The target is a DUF4476 domain-containing protein from a Bacteroidota bacterium.

Target sequence: MRGAWMLLVMGSLWGQSCIVASMSEVEFNYFRMEVASQSIESSRIALLKAVLPEHCLSAAQLRDLLWTLDYESSRVEVLRFAADRVYNPATLHEILEPLFTTESGKREFERWWEKWQKSRSKK

Starting binder, a nanobody: QVQLQESGGGLVQAGSSLRLACAATGSRIVVLIMGWYRQAPGKQRGMVAIIEADDSTDYADSVKGRFTISRDNAKNTVYLQMNSLKPEDTATYYCHAFIVRRAGFRFLSGDYWGQGTQVTVSS

Computed backbone of the complex, before any changes:
Amino acid sequence: MRGAWMLLVMGSLWGQSCIVASMSEVEFNYFRMEVASQSIESSRIALLKAVLPEHCLSAAQLRDLLWTLDYESSRVEVLRFAADRVYNPATLHEILEPLFTTESGKREFERWWEKWQKSRSKK
Amino acid sequence: QVQLQESGGGLVQAGSSLRLACAATGSRIVVLIMGWYRQAPGKQRGMVAIIEADDSTDYADSVKGRFTISRDNAKNTVYLQMNSLKPEDTATYYCHAFIVRRAGFRFLSGDYWGQGTQVTVSS
């Protein structure tokens, strides 16, 4: 049972490459609106944490979700668990860079990018 | 719809232990955050302990080391183990949950509260 559970989890989400966005445009727009409708940043982050690991995203979709967050530190926090779900990662730096305008936000984003690129090359 | 049911309160002597439970029920729900809040007469409701889907926890300073929050994902149930109870812990304890529900293409999130369970600690 545990081995079968592990394979199902890894086979469905973990360890599989994303090749296409897994939400339709309609489904994505409803999800983005639900995240944006939360009045508290921690609630926005909690929704993203619960939903994103089960889906594949385009870089543009991730950008649009990060735009719903008020703080650049929150945007980096979400990147730590969501970036591996992006099927077109080559464009990710260019598409996400405009989300970071403060000096500290730019530093955190570039630090995350460097670390994340190293982890991807080892896979 | 979503329902929260608390149990486990009561009247105990100082130094005793109690275990509170709160079960969330509903169709096609994902519980993102669960926690316990308490309110004594004449005071504001305050956070006691919270636990997120990734098992990260946070506690009020007044209960650290004495109270432990845990959860059983199979039952959508959160527990509060309250050790070394003091008269100052006397309050109505409320379960809280932040829950997302799927309805077709929509993600519907919300905060839910239990009815409260009384904990009374006599000296």

Every structure and every outcome below is computed, and no experiment stands behind any of them. Residues are numbered sequentially along each chain as shown, not by an antibody scheme.

Round 1 takes the starting binder as the baseline and tests the replacement I33M. Ile33 sits in CDR1, the first of the three loops that usually do a nanobody's binding. The model does not place it reliably against the target, so there are no old contacts to describe. Prediction: I33M in the binder leaves binding to the target about as it is. Met33 gets no dependable placement either. Both side chains are nonpolar and similar in bulk, which may be why little changes. The baseline keeps Ile33.

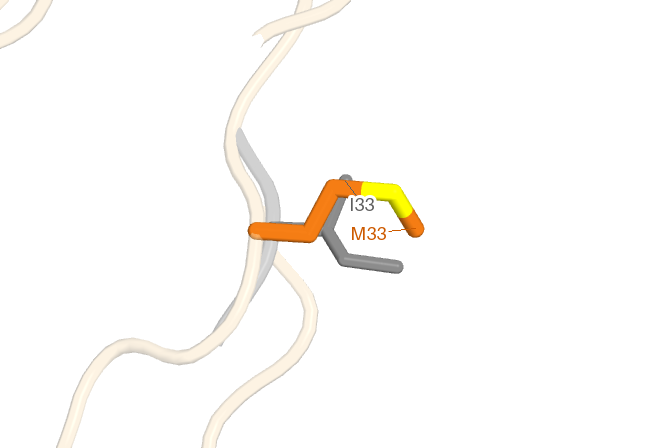
Close-up of I33M, with the old side chain in gray and the new one in orange, the old binder laid onto the new pose; target residues would be blue, but none is close enough to be drawn. Throughout, dashed lines are the polar contacts of just the one model drawn; the text follows the consensus of the predictions, so the two can differ.

Round 2 moves one position back in CDR1 with L32K. Leu32 has no trustworthy contacts in the baseline model. Judged against the baseline, L32K is predicted to confer diminished binding to the target. Lys32 has no reliable contacts to report, so the model offers no direct explanation. The replacement does trade a nonpolar side chain for a charged one, and that may be the cost. Leu32 stays.

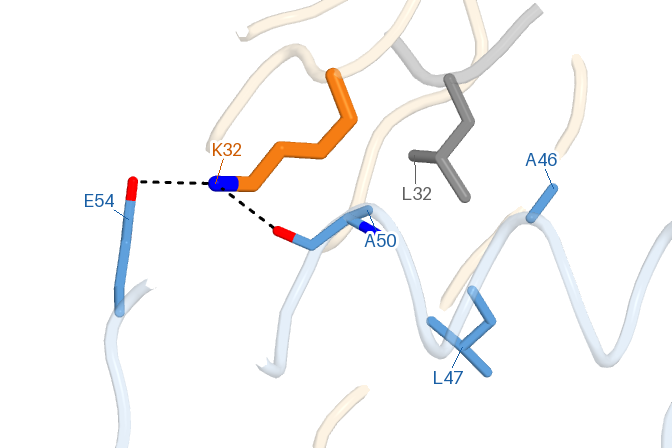
Close-up of L32K, with target residues Ala46, Leu47, Ala50 and Glu54.

Round 3 goes to CDR3, the longest of the binding loops here, with F105G. The baseline model gives no firm contacts for Phe105. F105G binding outlook: likely negative. Gly105 is not placed with confidence either. Glycine has no side chain beyond a hydrogen, so a plausible reading is that the loop loses an aromatic surface it could have used against the target. Phe105 stays.

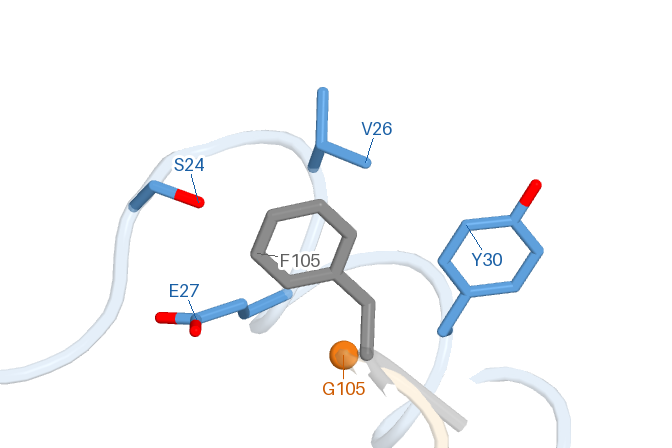
Close-up of F105G, with target residues Ser24, Val26, Glu27 and Tyr30.

Round 4 returns to CDR1 with V30R. Val30 is nonpolar, and its position against the target is unresolved in the baseline. V30R is likely an improvement, and a plain one. In the new model the Arg30 side chain hydrogen-bonds to the backbone of the target's Ala50 and forms a salt bridge with the target's Glu54. Valine can do neither, so the gain probably comes from pairing a positive charge with an acidic residue. V30R is carried forward, and the baseline now has Arg30.

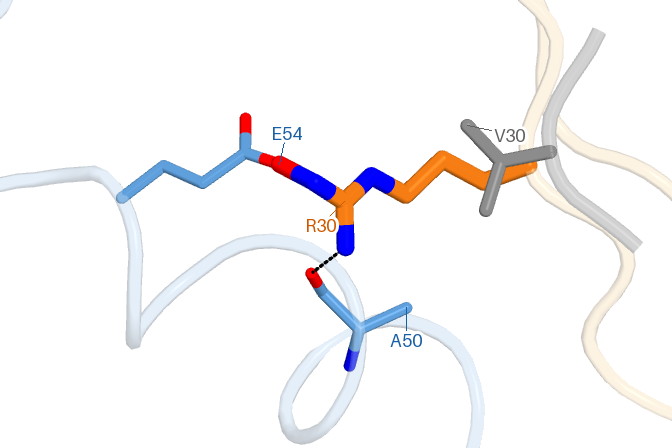
Close-up of V30R, with target residues Ala50 and Glu54.

Round 5 tests R102Y in CDR3. In the baseline, Arg102 forms a salt bridge with the target's Glu27. If R102Y were made, binding of this binder to the target would probably be badly compromised. Tyr102 has no dependable contacts in the resulting model. Tyrosine is uncharged at ordinary pH and cannot replace the salt bridge, which is the likeliest reason for so large a drop. Arg102 stays.

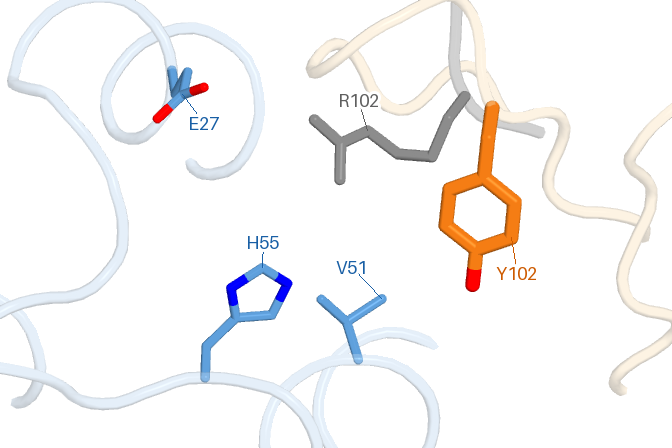
Close-up of R102Y, with target residues Glu27, Val51 and His55.

Round 6 tests S109F, near the end of CDR3. Ser109 is busy in the baseline: its backbone hydrogen-bonds to the target's Glu34, its side chain hydrogen-bonds to Glu34 and Gln38, and it rests against Glu34 and Leu47. Prediction: S109F in the binder greatly weakens binding to the target. None of those contacts can be counted on in the new model. Phenylalanine is far larger than serine, and there may be no room for it in a spot this close to the target. Ser109 stays.

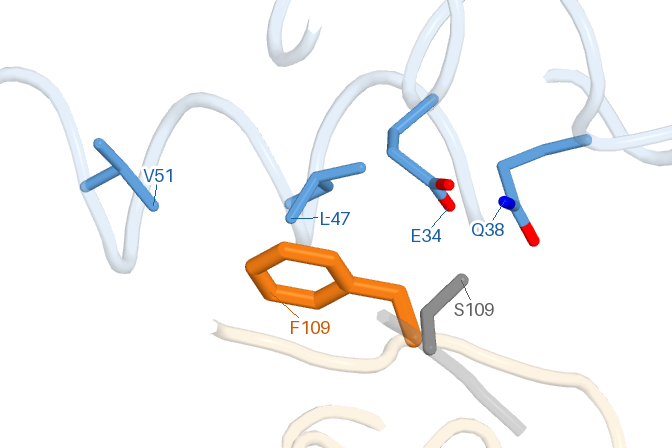
Close-up of S109F, with target residues Glu34, Gln38, Leu47 and Val51.

Round 7 tests L108F, one position earlier. Leu108 has only a marginal contact with the target's Glu34. Judged against the baseline, L108F is expected to confer diminished binding to the target. Phe108 makes the same slight contact with Glu34, so the contacts do not explain the loss. The added ring finds no new partner on the target. Leu108 stays.

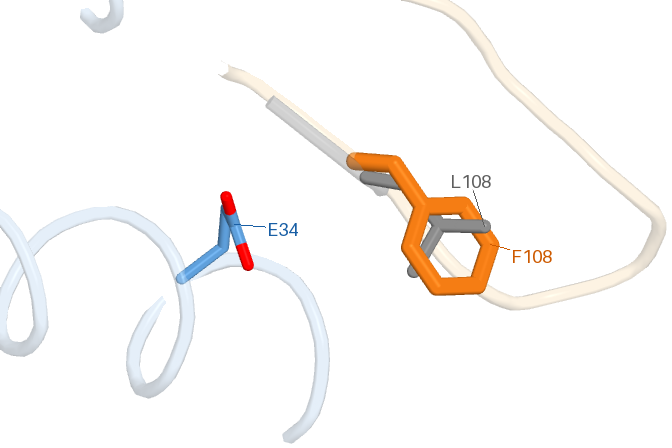
Close-up of L108F, with target residue Glu34.

Round 8 tests F107Y, also in CDR3. Phe107 lies against the target's Glu27, Phe31, Glu34 and Val51. F107Y binding outlook: likely positive, by a large margin. Tyr107 keeps its packing on Phe31 and Val51, gives up that on Glu27 and Glu34, and gains hydrogen bonds to Glu54 and His55. Nearby, binder Ser109 no longer packs on Glu34. Tyrosine is essentially phenylalanine with a hydroxyl group, so the gain probably reflects an aromatic ring that can now also bond to polar neighbors. F107Y is carried forward, and the baseline now has Arg30 and Tyr107.

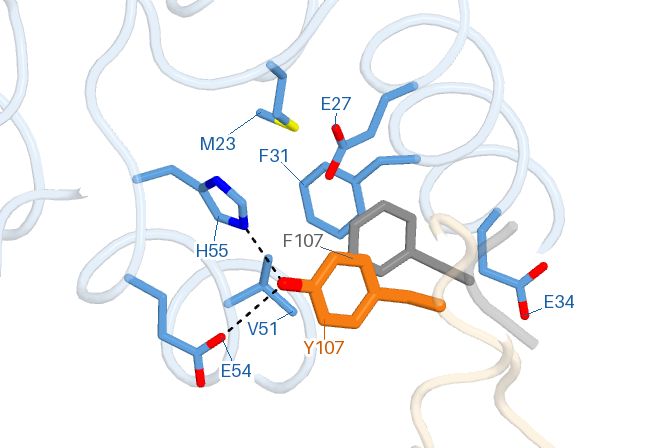
Close-up of F107Y, with target residues Met23, Glu27, Phe31, Glu34, Val51, Glu54 and His55.

Round 9 tests R106L, next door in CDR3. Arg106 lies against the target's Tyr30. R106L is likely a wash. Leu106 covers the same Tyr30, while binder Arg102 picks up a salt bridge with the target's Glu54. The shared contact suggests that this position needs some bulk against the tyrosine more than it needs a charge, and the extra salt bridge brings no visible benefit. Arg106 stays.

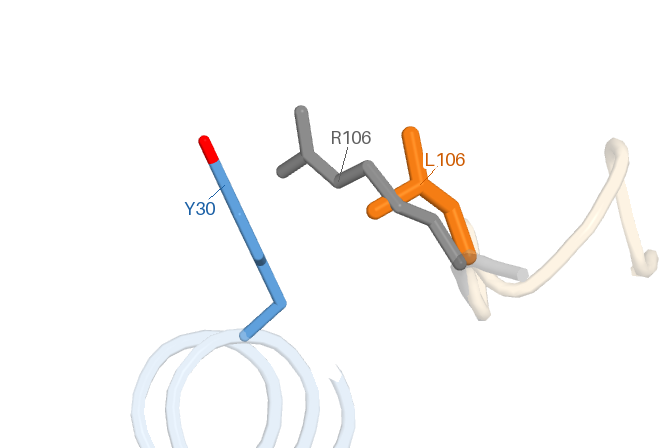
Close-up of R106L, with target residue Tyr30.

Round 10 comes back to position 109 with S109H. In the current baseline Ser109 still makes its backbone hydrogen bond to the target's Glu34 and its side-chain hydrogen bonds to Glu34 and Gln38, and it packs on Leu47. If S109H were made, binding of this binder to the target would probably be severely compromised. His109 has no reliable contacts. Histidine is polar, unlike the phenylalanine of round 6, but it is also much larger than serine, so size looks like the common problem. Ser109 stays.

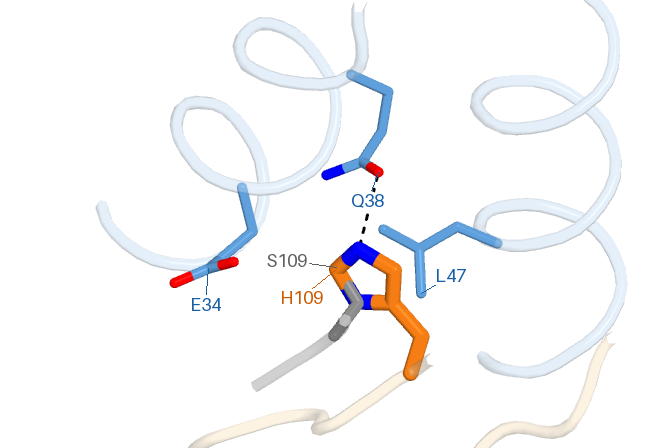
Close-up of S109H, with target residues Glu34, Gln38 and Leu47.

Round 11 tests Y107D. Tyr107 packs on the target's Phe31 and Val51 and hydrogen-bonds to Glu54 and His55. Prediction: Y107D in the binder strongly weakens binding to the target. Asp107 is left without a dependable placement. Aspartate offers no ring for the nonpolar neighbors and brings a negative charge near the acidic Glu54, and either could plausibly account for the loss. Tyr107 stays.

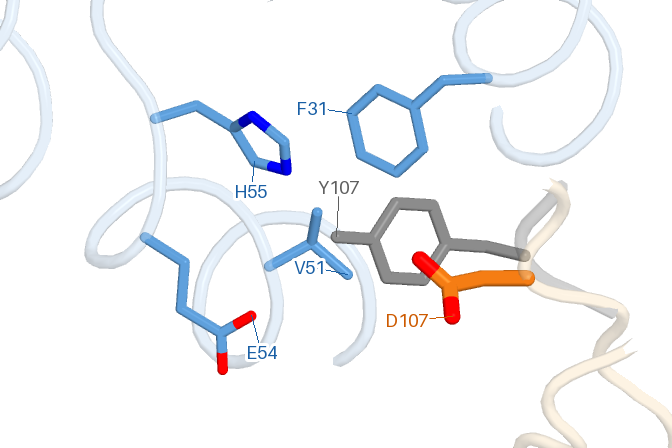
Close-up of Y107D, with target residues Phe31, Val51, Glu54 and His55.

Round 12 tests S109A. Ser109 has the same contacts as in round 10: the backbone bond to Glu34, the side-chain bonds to Glu34 and Gln38, and packing on Leu47. Judged against the baseline, S109A is predicted to confer improved binding to the target. Ala109 keeps the backbone hydrogen bond and the packing on Leu47, and loses both side-chain bonds. Gaining while losing hydrogen bonds is surprising. One inference is that a small nonpolar side chain suits the place beside Leu47 better than a hydroxyl does. S109A is carried forward, and the baseline now has Arg30, Tyr107 and Ala109.

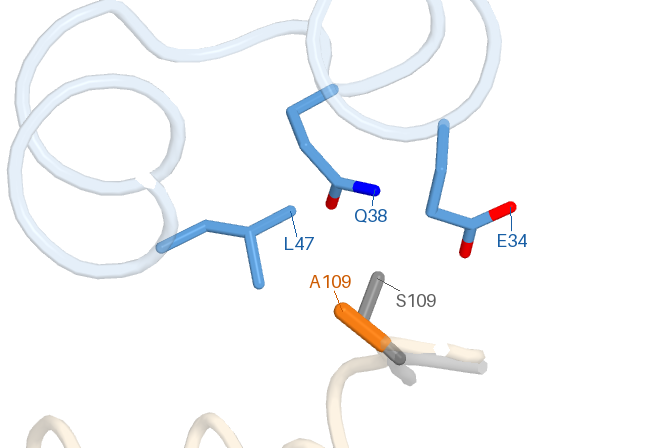
Close-up of S109A, with target residues Glu34, Gln38 and Leu47.

Round 13 tests Y107W. In this baseline Tyr107 packs on the target's Phe31 and Val51 and hydrogen-bonds to His55; the bond to Glu54 is no longer modelled. Y107W binding outlook: likely negative. Trp107 touches more of the target, packing on Met23, Phe31, Val51 and His55, but the hydrogen bond is gone. Wider packing apparently does not make up for it, which agrees with the gain from phenylalanine to tyrosine. Tyr107 stays.

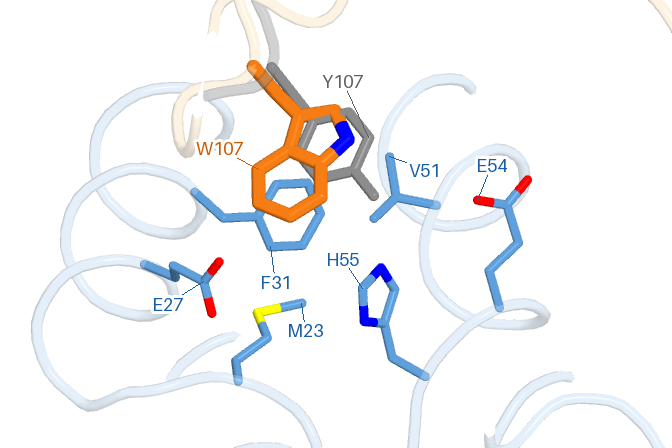
Close-up of Y107W, with target residues Met23, Glu27, Phe31, Val51, Glu54 and His55.

Round 14 tests R30S. Arg30 hydrogen-bonds to the backbone of the target's Ala50, packs on Ala50 and forms a salt bridge with Glu54. R30S is likely a setback. Ser30 instead hydrogen-bonds to the backbone of the target's Ala4 and packs on that residue, while binder Asp54 gains a salt bridge with the target's Lys49. Serine is short and uncharged, so it cannot replace the pairing with Glu54, and the new contacts seem not to compensate. Arg30 stays.

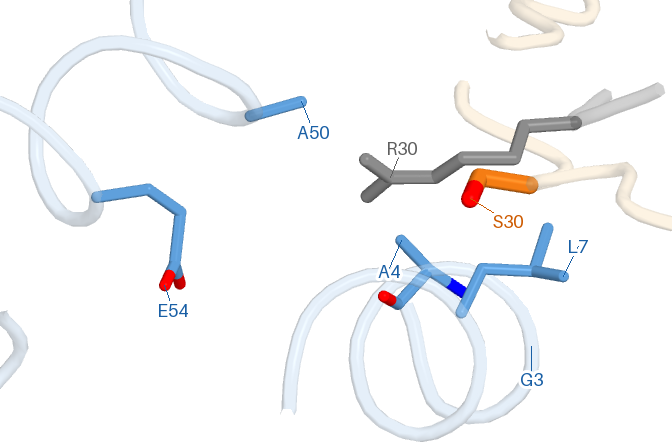
Close-up of R30S, with target residues Gly3, Ala4, Leu7, Ala50 and Glu54.

Round 15 tests L32F. Leu32 now has a clear place, packed on the target's Ala46, Leu47 and Ala50. If L32F were made, binding of this binder to the target would probably be severely compromised. The whole pose shifts and Phe32 has no steady contact. Binder Tyr37 now packs on Ser42, Gln44 on Tyr71 and Phe98 on Leu47, but Arg30 loses all its contacts with Ala50 and Glu54. The larger ring may simply not fit where leucine does. Leu32 stays.

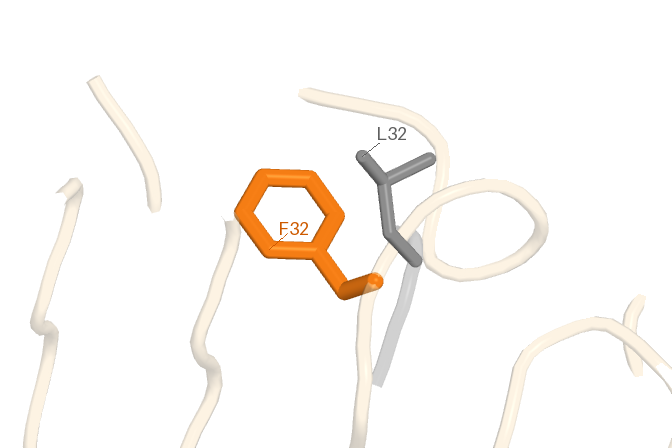
Close-up of L32F, with the old binder laid onto the new pose; no target residue is close enough to be drawn.

The best design is therefore the starting binder with V30R, F107Y and S109A, and it is predicted to bind far better than the start.

Final binder: QVQLQESGGGLVQAGSSLRLACAATGSRIRVLIMGWYRQAPGKQRGMVAIIEADDSTDYADSVKGRFTISRDNAKNTVYLQMNSLKPEDTATYYCHAFIVRRAGFRYLAGDYWGQGTQVTVSS

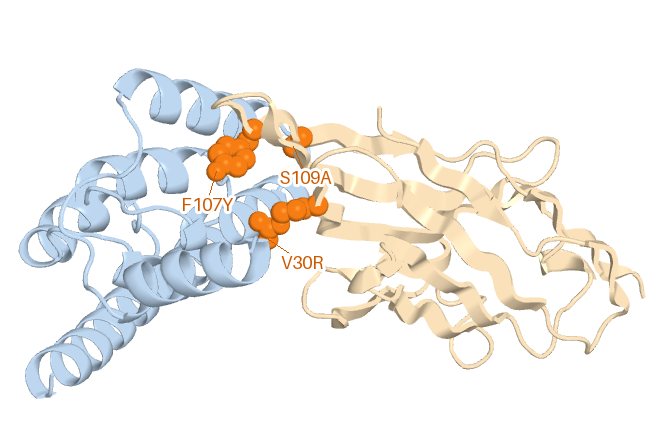
The whole final complex, with the target in pale blue, the binder in pale orange and the side chains that differ from the start as orange spheres.

The predictions favor a binder that meets this target's helical face with both charge and nonpolar surface. Positions 30 and 102 favor arginine, for the acidic Glu54 and Glu27; valine or serine at 30 and tyrosine at 102 all fare worse. Position 107 favors tyrosine, which combines a ring against Phe31 and Val51 with a hydrogen bond to His55. Phenylalanine and tryptophan lack that bond, and aspartate lacks the ring. Position 109 favors a very small side chain beside Leu47, alanine over serine, with phenylalanine and histidine much worse. Position 32 favors leucine over lysine or phenylalanine, against Ala46, Leu47 and Ala50. Phe105, which packs on Val26, Glu27 and Tyr30 in the final model, is better kept than cut to glycine. Positions 33 and 106 look tolerant of the one replacement tried at each. What to avoid is bulk in the tight places, negative charge near Glu54, and trading a well-matched polar contact for broader packing alone.